# Substitutions in a minibinder against an Mth938-like protein

A tryptophan set in a loop marks this site on the target, a bacterial Mth938-like domain-containing protein. A 91-residue minibinder was altered in successive rounds, each variant being compared with its parent, the best design up to that point. All structures and binding outcomes came from computer prediction, not measurement.

Target sequence: MENTQHSPLILTLGWGKMEVELLGRGKDFKLWPGGGRAWDWGESGTSHSRGIQVDDVKELVEHGAKVVVLTRGMLLRLKVPERAIAYLENRNIEVVVASTKTGMKIYNEYVEKNVPVAGLFHSTC

Starting binder: MSKVELQKLEAKKLFPDAEIDVDDYGDEYDVNVIYDEPDPDRNIPQSEVEKLGKEMAKRLEGKGLKYVEALANYDTVTGVFEGAAIVFEKQ

Backbone model:
């Protein structure tokens, strides 16, 4: 079944602050078709040095993403390990890796095209 | 007082107009210095942010925190200072 749920737009982005359609303000977000939530790095043991964990991205797949934007932070300190990318690609999901500013732009473009896009967004370093 | 609370307290003294948010990543803390709005009159260079980070490290000496670096963020179009992260490793 194709996912027709709308991914929420990122309305504003600044240092340590994001505003997301219907979800309000926060520092870090997981976003997916139909919603999103605050991204708590403690849940998966995520850090700048360990990078994005497979457990961070599993939830996005469960919500029907066809494209996943993985952001490296505003200062590119967040690593995106090959195993997280491989997890998504092995499931026929397109992966975009970018800075948070560029990633927001790409993500919002997919939202406007009604593509089932998801992403992980980190608004500090 | 916890290490998180100590870091918030000391960072607030050095960045009094900022919201201070401390992330605990297990092996390290990021002390995030966050402002509601960009302000050209608050524009400080990376070297001043580094100086303030080292001053914070001095104030936290002996508390099980090892200073790593201070990072400043600037708007890529206007060059205006937007905030900082002060990074400590746990000892």
């Amino acid at each position: 079944m194709e996912n027709t749920q709308h991914s929420p737009l990122i309305l504003t982005l600044g240092w340590g602050k994001m505003e997301v359609e219907l979800l309000g303000r926060g520092k870090d977000f997981k976003l997916w078709p139909g919603g999103g939530r605050a991204w708590d790095w403690g849940e998966s043991g995520t850090s700048h040095s360990r990078g994005i964990q497979v457990d961070d991205v599993k939830e996005l797949v469960e919500h029907g993403a066809k494209v996943v934007v993985l952001t490296r932070g505003m200062l590119l300190r967040l690593k995106v390990p090959e195993r997280a990318i491989a997890y998504l690609e092995n499931r026929n999901i397109e992966v975009v890796v970018a800075s948070t500013k560029t990633g927001m732009k790409i993500y919002n473009e997919y939202v406007e095209k009604n593509v089932p896009v998801a992403g992980l967004f980190h608004s500090t370093c | 007082m916890s290490k998180v609370e100590l870091q918030k307290l000391e960072a607030k003294k050095l960045f009094p107009d900022a919201e201070i948010d401390v992330d605990d990543y297990g092996d390290e803390y990021d002390v995030n210095v966050i402002y509601d709005e960009p302000d050209p009159d608050r524009n400080i260079p990376q070297s001043e942010v580094e100086k303030l980070g080292k001053e914070m490290a001095k104030r936290l000496e002996g508390k099980g925190l090892k200073y790593v670096e201070a990072l400043a963020n600037y708007d890529t179009v206007t060059g205006v200072f937007e905030g900082a992260a002060i990074v400590f490793e746990k000892q």

## Round 1: asparagine 73 to tyrosine

Asn73, in the binder's third strand, lay against target Trp15. With tyrosine there, predicted affinity was higher, and this variant became the parent.

The ring kept that contact, reached target Met74 and Leu75, and hydrogen bonded to target Lys101. Binder Asp27 and Asp75 also engaged target Ser49 and Lys101, respectively. Tyrosine probably helped by covering a hydrophobic patch too broad for asparagine.

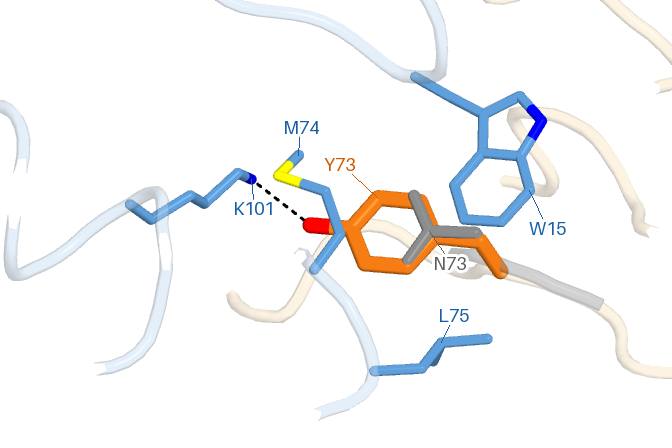
Asparagine 73 to tyrosine beside target Trp15, Met74, Leu75 and Lys101, with the old side chain gray, the new one orange and the target blue. Only one of the repeated predictions is pictured each time, with dashes for its possible hydrogen bonds; the text follows the consensus of the predictions, so the two can differ.

## Round 2: tyrosine 25 to tryptophan

Tyr25, in a binder loop, rested against target Trp41 and His48. Tryptophan made the binder far inferior in predicted binding, and the parent was kept.

The model could not place the variant reliably. The larger double ring may have fitted this site poorly.

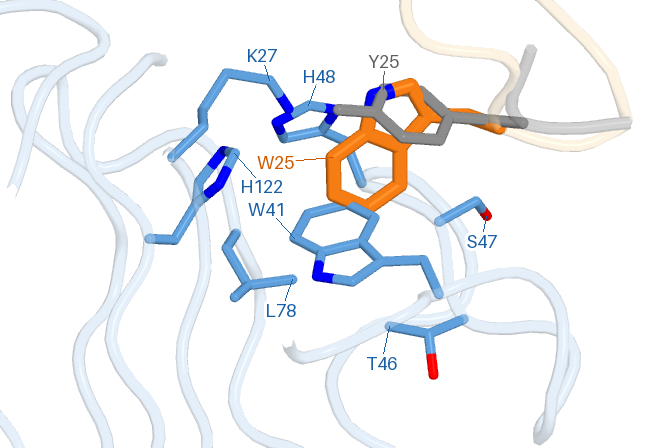
Tyrosine 25 to tryptophan, overlaid on the parent's pose, near target Trp41 and His48.

## Round 3: tyrosine 25 to lysine

The same tyrosine, beside target Trp41 and His48, was exchanged for a flexible, charged residue. Much looser binding was predicted, so Tyr25 stayed.

Again no dependable pose emerged. Lysine offered no flat face to those rings, and its charge may have been unwelcome near target Lys27.

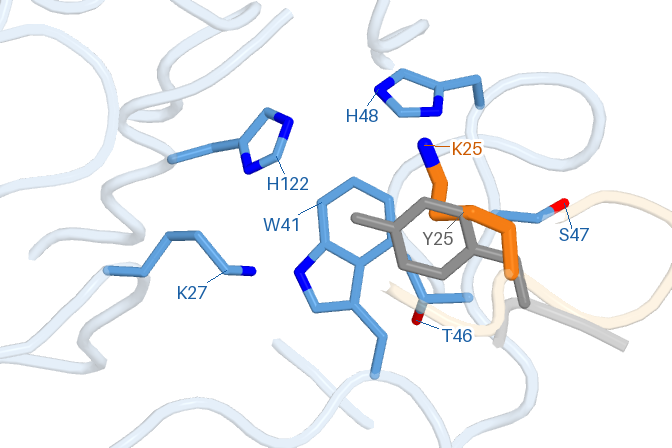
Tyrosine 25 to lysine, overlaid on the parent's pose, near target Lys27, Trp41 and His48.

## Round 4: alanine 72 to glutamate

Ala72, in the binder's third strand, only grazed target Leu75. With glutamate introduced, modelled binding weakened, and the substitution was dropped.

Glu72 made no closer contact. Binder Glu19 gained a salt bridge to target Arg25, but binder Leu71 lost target Arg77, and Tyr73 lost its hydrogen bond. The glutamate may have unsettled its strand neighbors.

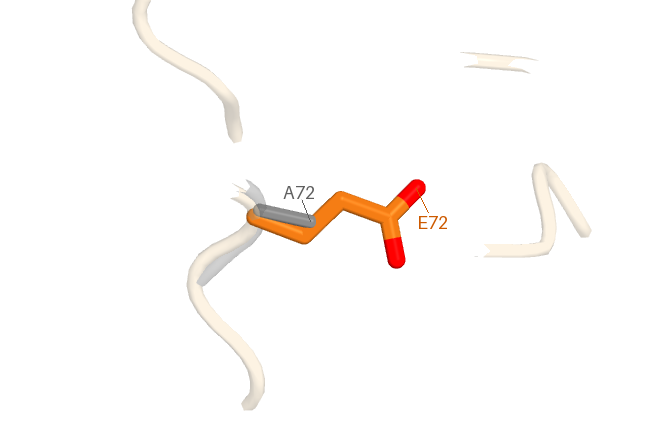
Alanine 72 to glutamate, with no target residue near enough to draw.

## Round 5: alanine 84 to glutamate

Ala84, in the binder's fourth strand, formed a backbone hydrogen bond to target Trp15. With glutamate, predicted affinity was essentially unchanged, and the parent remained.

The bond survived, as a main-chain interaction often can, although binder Asp21 lost a salt bridge to target Lys27.

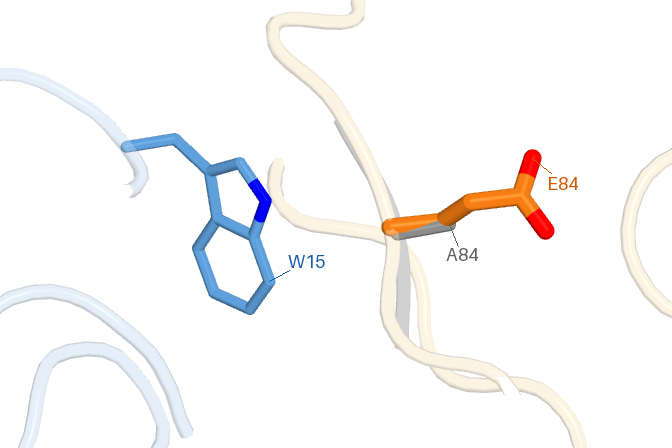
Alanine 84 to glutamate beside target Trp15.

## Round 6: valine 77 to threonine and alanine 84 to glycine

Binder Val77, in a loop, had no lasting target contact, while Ala84 bonded to target Trp15. The pair made the binder superior in predicted binding, and both were carried forward.

Thr77 stayed clear of the target and Gly84 kept the backbone bond. Binder Asp21 and Ala85 lost their respective contacts with target Lys27 and Trp15. The contacts did not explain the gain, and neither substitution could be credited alone.

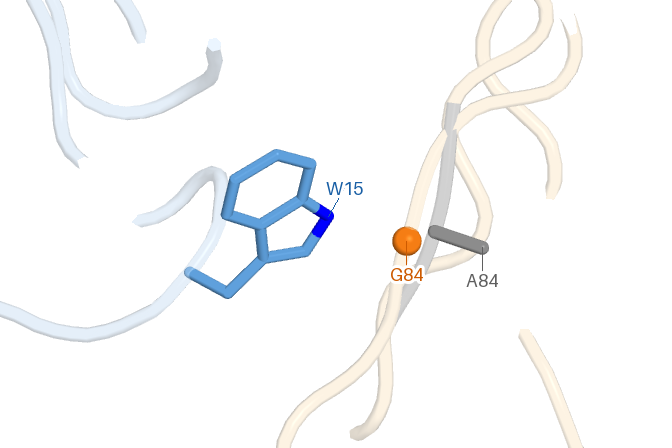
Alanine 84 to glycine beside target Trp15.

## Round 7: tyrosine 25 to leucine, valine 33 to leucine and glycine 83 to phenylalanine

Binder Tyr25 touched target Trp41 and His48. Val33, in the second strand, made a backbone hydrogen bond to target Trp15, which Gly83, in the fourth, brushed. Predicted binding was far looser, and all three substitutions were discarded.

No reliable complex was obtained. Losing Tyr25 was a plausible cause, though bulk at position 83 or 33 could have contributed.

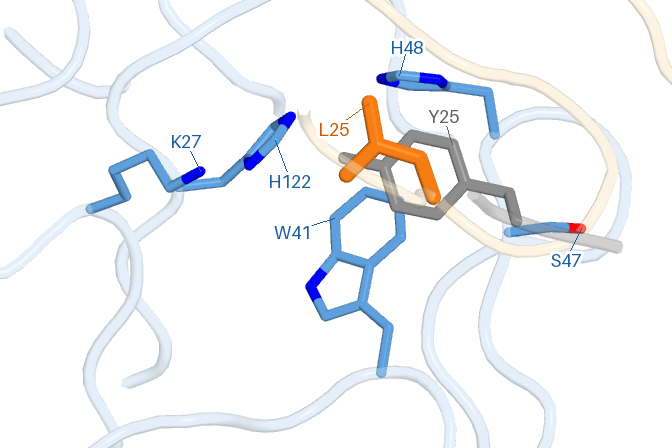
Tyrosine 25 to leucine near target Lys27, Trp41 and His48.

## Round 8: aspartate 27 to glycine, glutamate 69 to aspartate and leucine 71 to lysine

Binder Asp27, in a loop, lightly touched target Ser49. In the third strand, Glu69 formed a salt bridge with target Arg77, and Leu71 lay against target Leu75, Arg77 and Cys125. Modelled binding weakened greatly, and the parent stood.

The variant's placement was uncertain. Shortening the acid and putting a positive charge beside target Arg77 could both have hurt, but neither was tested alone.

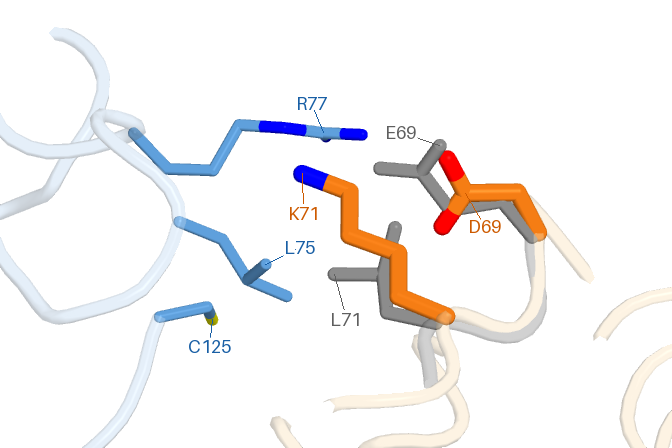
Leucine 71 to lysine and glutamate 69 to aspartate, overlaid on the parent's pose, near target Leu75, Arg77 and Cys125.

## Round 9: alanine 85 to tryptophan

Ala85, in the binder's fourth strand, skimmed target Trp15. With tryptophan there, predicted affinity was much lower, so alanine was retained.

The new ring met target Trp15, Arg77 and Cys125, while binder Leu71 lost the latter two. It apparently displaced an already well-placed neighbor.

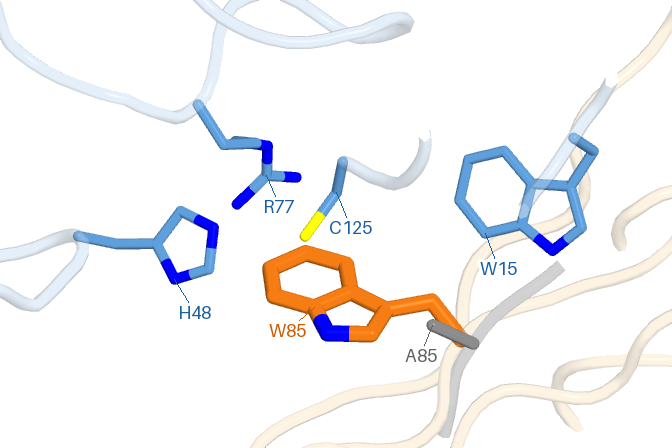
Alanine 85 to tryptophan among target Trp15, His48, Arg77 and Cys125.

## Round 10: isoleucine 34 to threonine, aspartate 75 to glutamate and valine 87 to isoleucine

Binder Ile34, in the second strand, touched target Gly16 and Lys17. Loop residue Asp75 paired with target Lys101, and Val87, in the fourth strand, had no persistent contact. The combination was predicted to bind better and became the parent.

Thr34 contacted target Trp15 instead, Glu75 kept the salt bridge, and Ile87 just reached target Arg77 and Cys125. Binder Tyr25 and Glu28 gained hydrogen bonds to target Lys27 and His48, respectively. Several small adjustments may have added up.

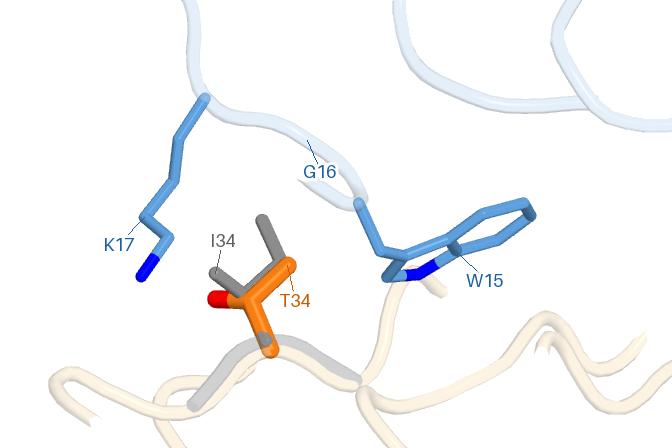
Isoleucine 34 to threonine beside target Trp15, Gly16 and Lys17.

## Round 11: tyrosine 35 to phenylalanine

Tyr35, in a binder loop, made a backbone hydrogen bond to target Lys17. With phenylalanine, predicted binding held steady, and the parent was kept.

The bond persisted, suggesting that the hydroxyl contributed little.

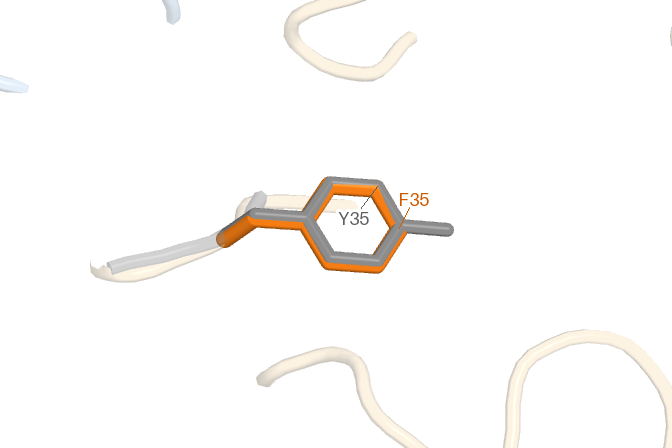
Tyrosine 35 to phenylalanine, with no target residue near enough to draw.

## Round 12: threonine 34 to isoleucine, lysine 51 to alanine and glutamate 61 to lysine

Binder Thr34 touched target Trp15, while Lys51, in the second helix, and Glu61, in a loop, made no regular contact. Modelled binding stayed about the same, and none was adopted.

Ile34 returned to target Gly16 and Lys17, the other two stayed off the interface, and binder Leu71 lost target Arg77. Position 34 seemed to tolerate either branched residue.

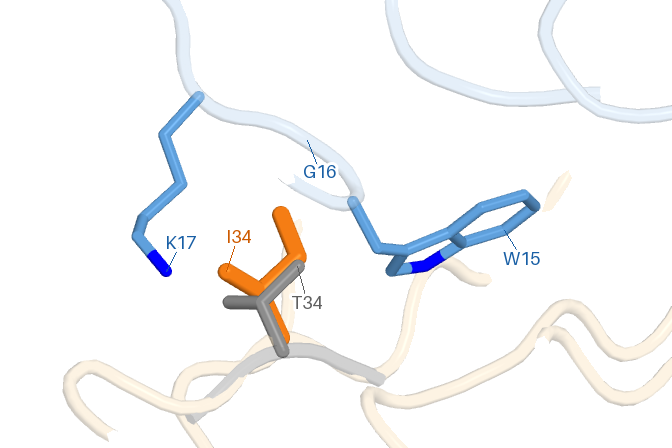
Threonine 34 to isoleucine beside target Trp15, Gly16 and Lys17.

## Round 13: aspartate 23 to histidine, valine 33 to leucine and tyrosine 73 to lysine

Binder Asp23, in the first strand, formed a salt bridge with target Lys27. Val33 bonded to target Trp15, and Tyr73 covered target Trp15, Met74 and Leu75. Predicted affinity was lower, and the parent remained.

Leu33 and Lys73 preserved those contacts, but His23 merely touched target Lys27, and binder Glu82 lost a hydrogen bond to the backbone of target Trp15. The missing salt bridge or aromatic ring could each have been responsible.

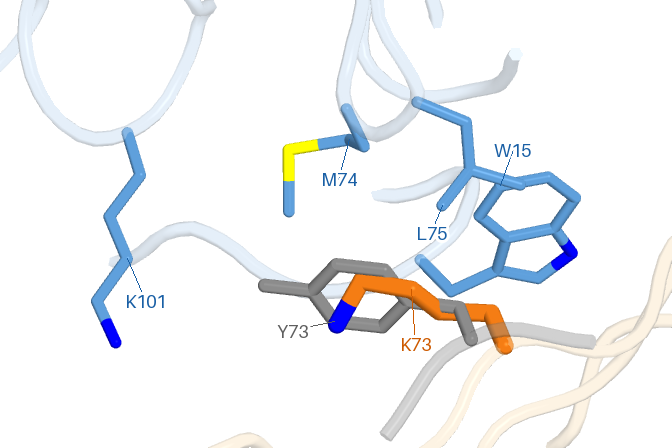
Tyrosine 73 to lysine beside target Trp15, Met74, Leu75 and Lys101.

## Round 14: alanine 85 to methionine

In this parent, binder Ala85 rested against target Trp15. Methionine made the binder inferior in predicted binding and was not kept.

It additionally reached target Thr124 and Cys125, while binder Glu28 lost its bond to target His48. As with tryptophan, extra bulk seemed to disturb the surrounding fit.

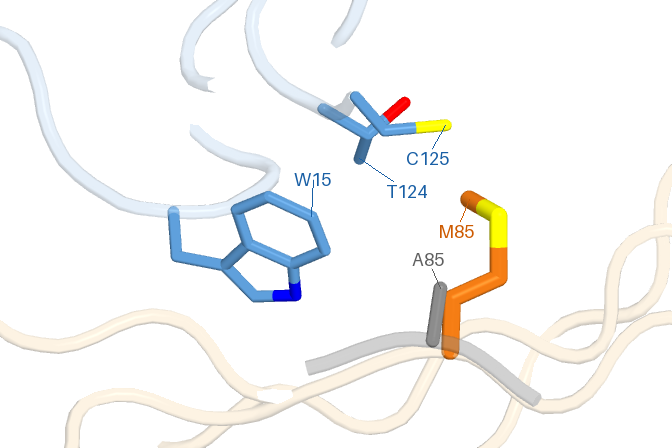
Alanine 85 to methionine beside target Trp15, Thr124 and Cys125.

## Round 15: tyrosine 25 to valine, aspartate 27 to histidine and glutamate 75 to tyrosine

All three sat in binder loops. Tyr25 engaged target Lys27, Trp41 and His48, Asp27 hydrogen bonded to target Ser49, and Glu75 paired with target Lys101. Far looser binding was predicted, and the parent stood.

His27 kept its bond, but Val25 reached only target Trp41, and Tyr75 lost contact. Binder Asp30 replaced Glu28 at target His48, and binder Glu82 settled against target Trp15. The losses at positions 25 and 75 probably outweighed these gains.

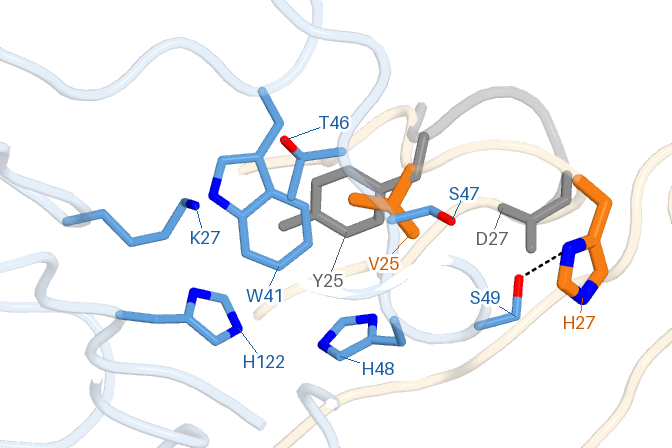
Tyrosine 25 to valine and aspartate 27 to histidine near target Lys27, Trp41, His48 and Ser49.

## Round 16: tyrosine 25 to tryptophan

This substitution was repeated in the current parent, where Tyr25 touched target Trp41 and His48 and hydrogen bonded to target Lys27. Modelled binding weakened sharply, and tyrosine was retained.

Tryptophan contacted both rings but lost the hydrogen bond. Aromatic character alone thus appeared insufficient, with tyrosine's size and hydroxyl both plausibly mattering.

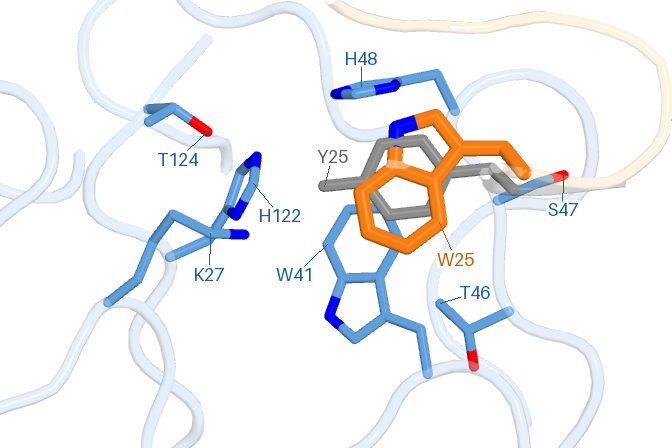
Tyrosine 25 to tryptophan near target Lys27, Trp41 and His48.

## Round 17: threonine 76 to proline

Thr76, in a binder loop, brushed target Lys101. With proline, predicted affinity was about unchanged, and the parent was kept.

The slight contact remained, and the loop apparently accommodated the more rigid residue.

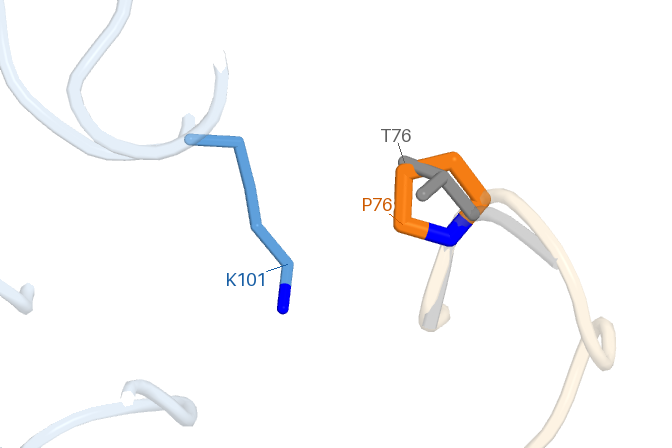
Threonine 76 to proline near target Lys101.

## The final design

The best design came from round 10 and carried Thr34, Tyr73, Glu75, Thr77, Gly84 and Ile87. It was predicted to bind far better than the starting binder, with a confidently modelled interface.

Final binder: MSKVELQKLEAKKLFPDAEIDVDDYGDEYDVNVTYDEPDPDRNIPQSEVEKLGKEMAKRLEGKGLKYVEALAYYETTTGVFEGGAIIFEKQ

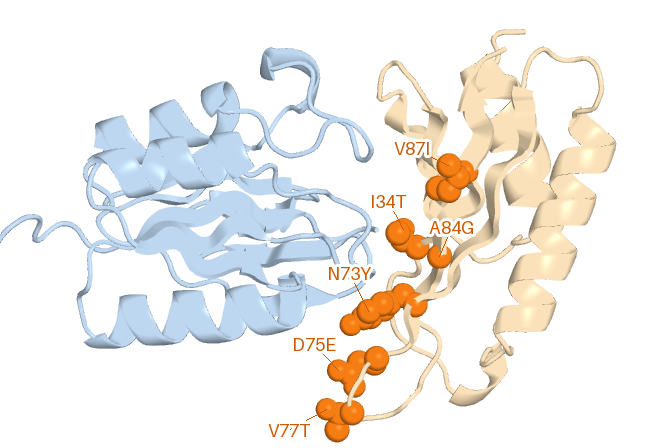
The final complex, with the target pale blue, the binder pale orange and the side chains that differ from the start as orange spheres.

## What the target wants

The predictions favored a binder built around target Trp15, with backbone hydrogen bonds from binder positions 33 and 84 and a small alanine at 85. Tyrosine suited position 73, spanning target Trp15, Met74 and Leu75. Tyrosine was also preferred at 25, against target Trp41 and His48, where every variant that replaced it fared far worse.

The favored design also placed Leu71 against target Leu75, Arg77 and Cys125, and matched the target's positive charges with acids: Asp23 for Lys27, Glu75 for Lys101, and Glu28, Asp30 and Glu69 for Arg77. Support for these was weaker, since none was changed alone. Binder positions 34, 35, 76 and 84 tolerated the alternatives tried.

The predictions argued against replacing Tyr25, enlarging Ala85, putting glutamate at 72 and, less certainly, introducing lysine at 71 or 73. Extra contacts were no advantage when they came at the cost of those already in place.